Scientist: The target is the HTH HARE-type domain of the probable DNA-directed RNA polymerase subunit delta from Mycoplasma pneumoniae.

Target sequence: LDLISQAKEIAETQFKAEPFSFDAIWKEVVKHFKISKQDEPNLISRFYQDFLEDPNFVYLGERNWKLRDF

Starting minibinder: SNLEKIKEIKNNVLSIHKSAIKLYRLAKKKTGSPDIKILKEHAKEIMGIVDIQLKAIDFGENREEKIEEIKKIIMEELLKEAEEVLKEEAQ

Structure prediction before any mutation:
Amino acid sequence: LDLISQAKEIAETQFKAEPFSFDAIWKEVVKHFKISKQDEPNLISRFYQDFLEDPNFVYLGERNWKLRDF
Amino acid sequence: SNLEKIKEIKNNVLSIHKSAIKLYRLAKKKTGSPDIKILKEHAKEIMGIVDIQLKAIDFGENREEKIEEIKKIIMEELLKEAEEVLKEEAQ
């Protein structure tokens, strides 16, 4: 499972140039990999840390994010 | 055990918060004066993740009270760390 690569693909195809919340992109990642409610707590911390550290995701403030080069 | 699960949650939270502080400091070097508000906003996002993780633990009786107390302790720690960063900038 490469959750960050999928998150990038989701942002490129679904959100594009529009801002999105962490909750929105997490829900799409969960949907894509069919992550169970039991597994979400085990995966979400690493995903958020990777998401935060990924240079392709830019924090806009007020809990909104965007792709850097869209 | 529940204690081990809580400890792991705290360790993950502190690791994430350290990354957020590192990114804040890099942005300050690059642009001068990023707003400390950004660290507080990241802390709020982290607490949303903590809530999800704590709700997966079976605390038994007084579950909601125990979860809220743990969240309060973790959030206070994150805000204290953000204030320490602000004090460093003032020197």

Colleague: Every structure and outcome here is computed rather than measured.

Scientist: What happens with K7E, K40L and E77D in the binder?

Colleague: The modelled interface improves, and this variant becomes the parent sequence. The substitutions sit one on each of the three helices. None holds a steady contact with the target before or after, so contacts don't explain the gain.

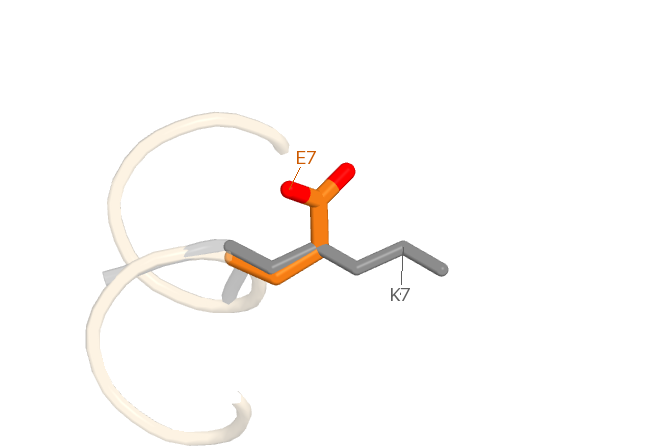
Binder substitution K7E, with no target residue near enough to draw; close-ups show old side chains in gray, new ones in orange and target residues in blue. Throughout, dashed lines are the polar contacts of just the one model drawn; some don't hold up in repeat predictions, and the text doesn't count them.

Scientist: What about E41L, K44S, Q53W and A56W, all on helix 2?

Colleague: That variant scores far below the parent sequence. Binder E41 normally hydrogen-bonds to target Y59 and the E62 backbone, and binder Q53 to target S45 and the P41 backbone. Leucine cannot make such bonds, and two tryptophans may crowd target P41. That is inference, since the variant cannot be placed reliably on the target.

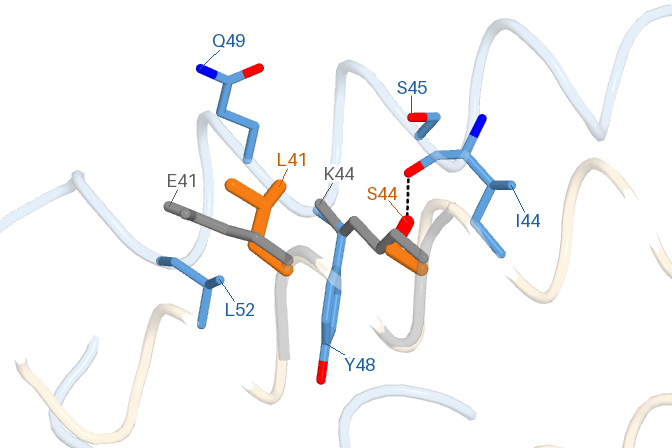
E41L and K44S near target I44, Y48 and L52, with the old binder laid onto the new pose.

Scientist: And Y24L, T31L and H42I?

Colleague: They are predicted to be harmless but no help, so the parent sequence stays. Binder H42I keeps its packing against target Y59 but gives up W65 and a hydrogen bond to Y48. On helix 1, the new L24 reaches target Y59 and W65, which may compensate, while L31 makes no lasting contact.

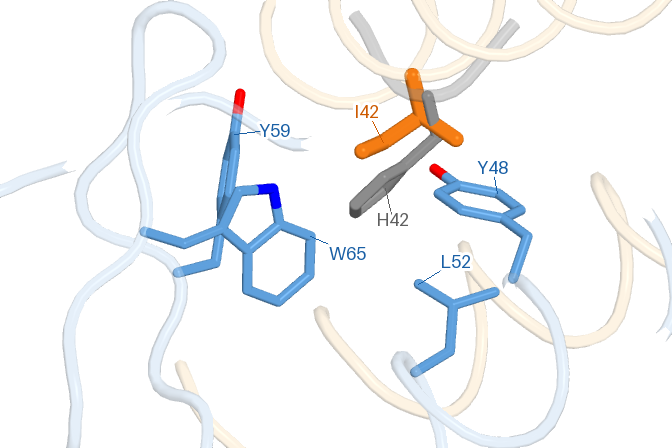
H42I among target Y48, L52, Y59 and W65.

Scientist: How do S19Q, L40E and I52V fare?

Colleague: The modelled interface deteriorates sharply. Binder S19, on helix 1, hydrogen-bonds to target Q49 and E53. Glutamine still reaches both, but nearby binder S15 loses its bonds to Q49, perhaps because the longer side chain disturbs the fit. Binder V52 touches more of the target than isoleucine does and position 40 stays out of contact, so the cause is uncertain.

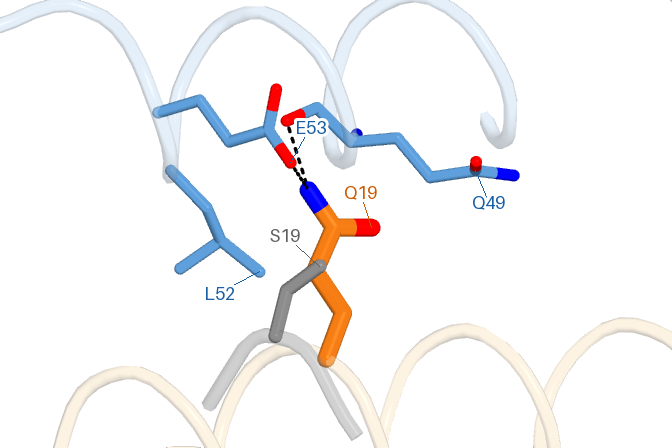
S19Q beside target Q49, L52 and E53.

Scientist: What do the aromatic substitutions S19Y, L23Y and I49W do?

Colleague: They are predicted to destabilize the complex severely, leaving no trustworthy pose. In the parent sequence, binder L23 rests on target L52, and binder I49 nestles against target F22, I44 and Y48. Large rings may not fit there, though no single substitution can be blamed.

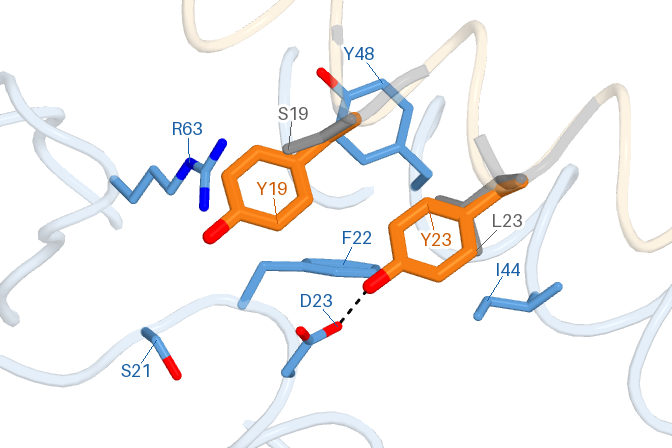
S19Y and L23Y near target F22, I44 and Y48, with the old binder laid onto the new pose.

Scientist: What of N12K, K44Q, I52K and A56S?

Colleague: The set is computed to be unfavorable. Binder K12 gains a hydrogen bond to target N42, and binder K52 trades packing on target P41 for contact with I44 and a salt bridge with D23. However, binder E41 stops packing against target Y59, and binder H42 loses its bond to target Y48. The new polar contacts may not repay those losses.

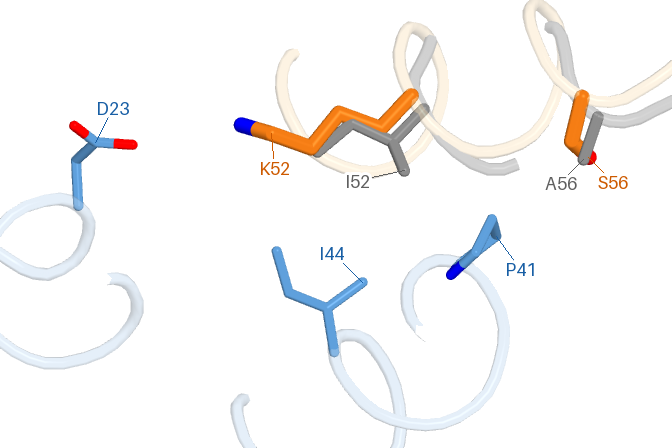
I52K and A56S with target D23, P41 and I44.

Scientist: And K10I with K44E?

Colleague: This pair is predicted to be helpful and joins the parent sequence. Position 10, on helix 1, has no steady target contact, and position 44, on helix 2, only grazes target R63 either way. A negative charge plausibly suits that arginine's surroundings better than a positive one, but the two substitutions aren't tested separately.

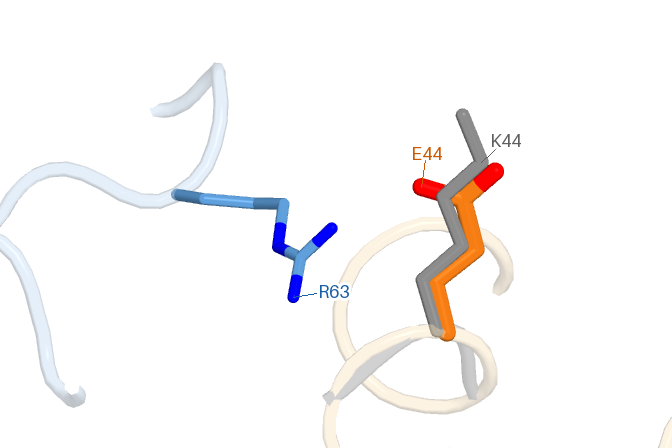
K44E beside target R63.

Scientist: What comes of A56G, K66I, E69A and A82I?

Colleague: The variant scores below the parent sequence. Without alanine's methyl group, binder position 56 only brushes target P41. Glycine can also loosen a helix, though the three helix 3 substitutions, which lack steady target contacts, could contribute too.

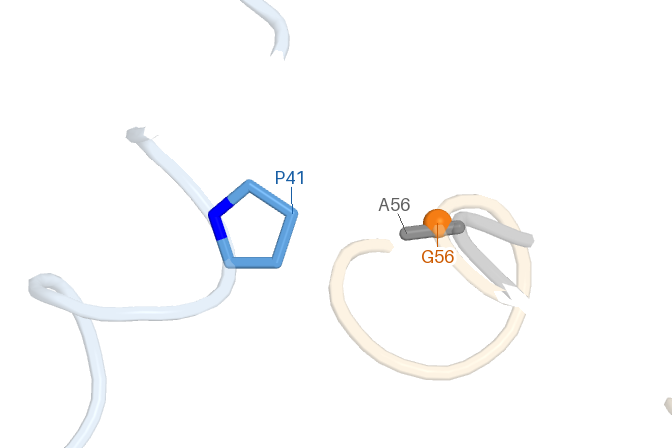
A56G beside target P41.

Scientist: Suppose A56G comes with E89M instead?

Colleague: That is predicted to be very harmful. Binder positions 56 and 52 both lose their hold on target P41, while position 89, on helix 3, stays off the interface. This end of helix 2 may need that packing in the current pose.

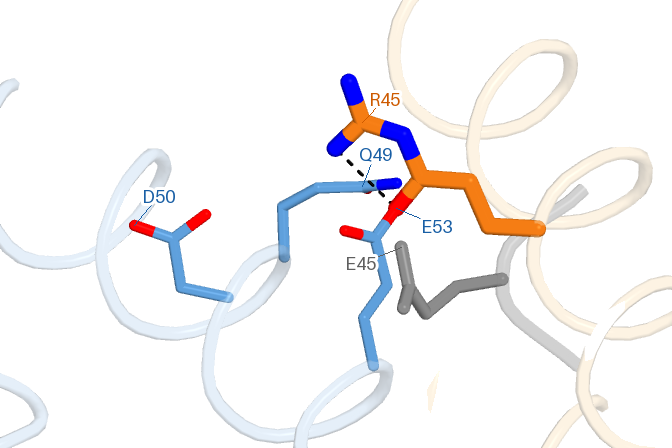
E45R near target Q49, D50 and E53, with the old binder laid onto the new pose.

Scientist: Going back one variant, between those two comes N12S with E45R. How does that compare with the same parent sequence?

Colleague: It is computed to be strongly unfavorable, with no dependable pose. Binder N12 ordinarily lies against target S45, while binder E45 packs against target F22 and Y48 and forms a salt bridge with R63. Reversing that charge probably sets up repulsion with R63, despite the acidic target D23 nearby, though N12S may share the blame. The A56G and E89M variant that follows it likewise leaves the parent sequence unchanged.

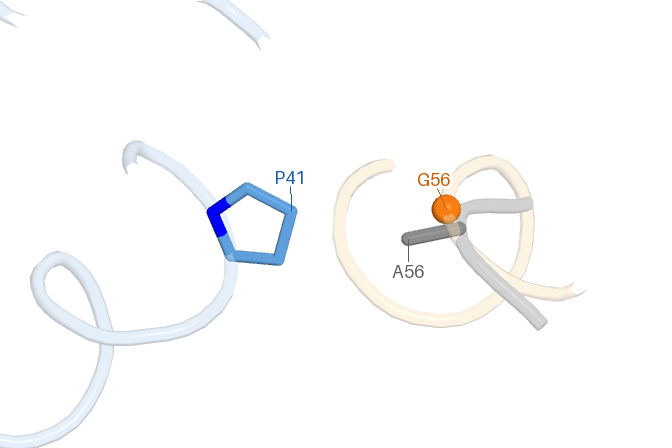
A56G and target P41, in the variant with E89M.

Scientist: How about N11E, S19N and E84K?

Colleague: The modelled interface deteriorates greatly. Binder N19 keeps a hydrogen bond to target E53 but not to Q49, which also loses a backbone bond from binder S15 and packing from I16. The other two positions make no steady contact, so the weakened grip on Q49 is a plausible cause.

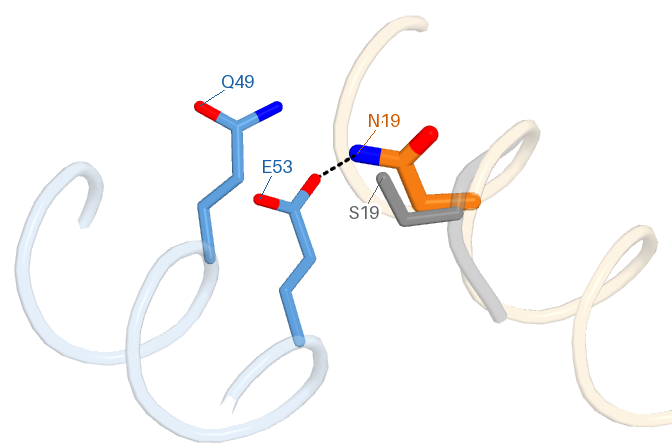
S19N with target Q49 and E53.

Scientist: What happens with N2S, S19N, I46V and A56G?

Colleague: Together they are predicted to stabilize the complex, giving a new parent sequence. The binder shifts: its N19 now hydrogen-bonds to target S45, its K22 bonds to target Q49 in place of S15, and its L23 packs against target Y48 and Q49. Binder V46 and G56 only skim the target, and S2 has no steady contact. S19N and A56G both appear in losing variants, so their effect seems to depend on the accompanying substitutions and the pose.

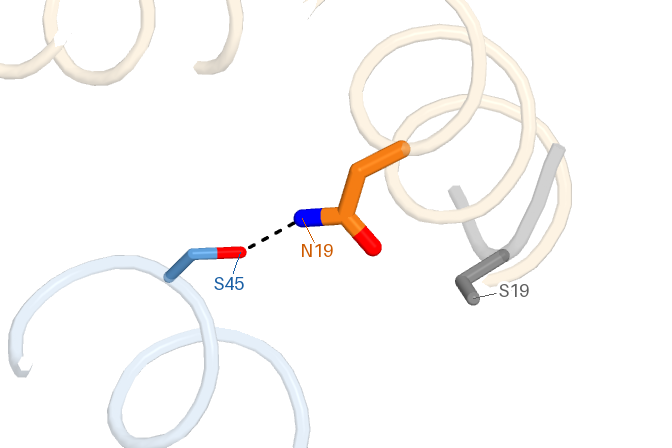
S19N with target S45, the old binder laid onto the new pose.

Scientist: And K22Y, E41N and G56Y?

Colleague: That variant scores below the parent sequence. Binder Y22 keeps the bond to target Q49, and Y56 adds bonds to the backbone of target K37 and Q38. But the shorter N41 lacks glutamate's bonds to target Y59 and the E62 backbone, and the binder's own K37 loses its salt bridge with E62. Those losses may outweigh the gains.

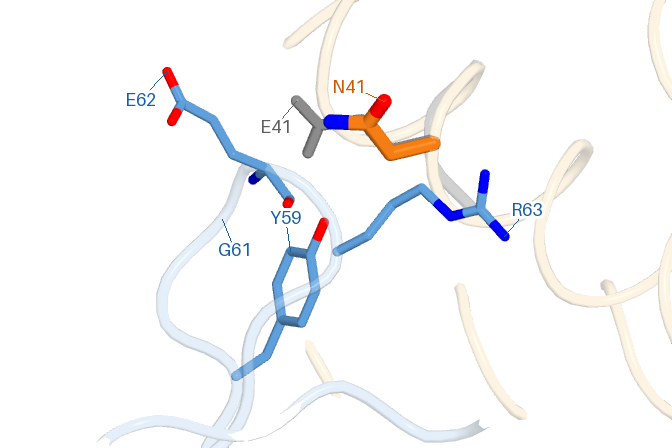
E41N with target Y59, G61, E62 and R63.

Scientist: What about K30R and G56S?

Colleague: They are predicted to be very harmful. Binder K30 hydrogen-bonds to the backbone of target L52, D54 and F57 and packs against L52 and W65. Arginine keeps none of this, and the pose shifts, although binder S56 packs against target P41. Lysine's compact ammonium group probably fits that backbone cluster in a way that a broad, flat guanidinium cannot.

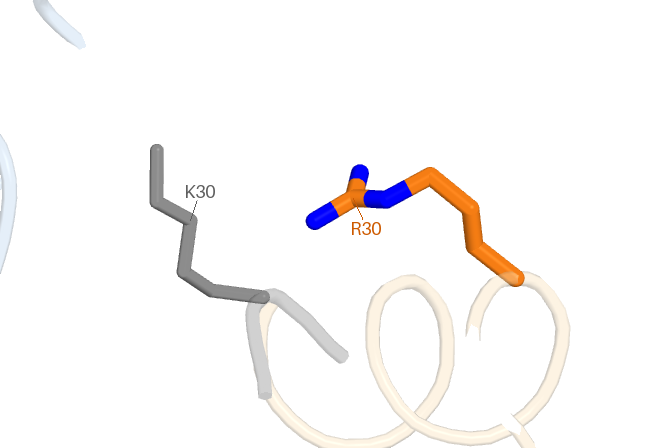
K30R, with the old binder laid onto the new pose and no target residue near enough to draw.

Scientist: Which design is best overall?

Colleague: The one carrying N2S, K7E, K10I, S19N, K40L, K44E, I46V, A56G and E77D. It scores far above the start, and its interface is confidently predicted.

Final sequence: SSLEKIEEIINNVLSIHKNAIKLYRLAKKKTGSPDIKILLEHAEEVMGIVDIQLKGIDFGENREEKIEEIKKIIMEDLLKEAEEVLKEEAQ

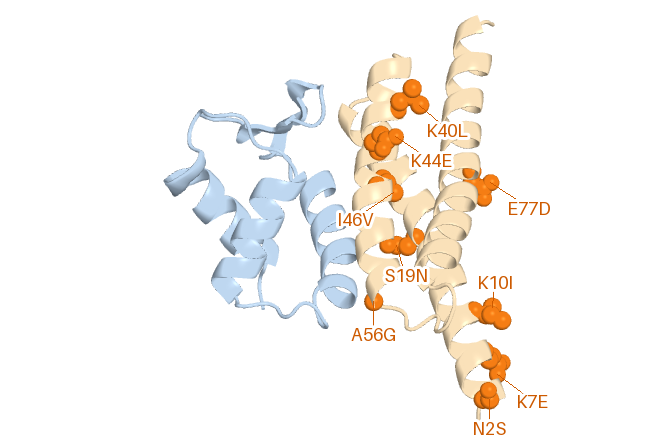
The final complex, with the target pale blue, the binder pale orange and side chains that differ from the start as orange spheres.

Scientist: So what does this target want from a binder?

Colleague: The predictions favor aliphatic side chains at the center: binder L23 and I49 against target Y48, with I49 also covering F22 and I44, and binder I52 against target P41. Around them, they favor hydrogen bonds from binder N19 to target S45, binder K22 to target Q49, and binder K30 to the target backbone. On helix 2, they favor glutamates at 41, 44 and 45, facing target Y59, R63 and Y48 respectively.

They disfavor sets that load positions 19, 23, 49, 53 and 56 with aromatics, replace E41, reverse E45's charge or swap K30 for arginine. These lessons all come from combined substitutions, and the best choices at 19 and 56 appear to depend on the pose.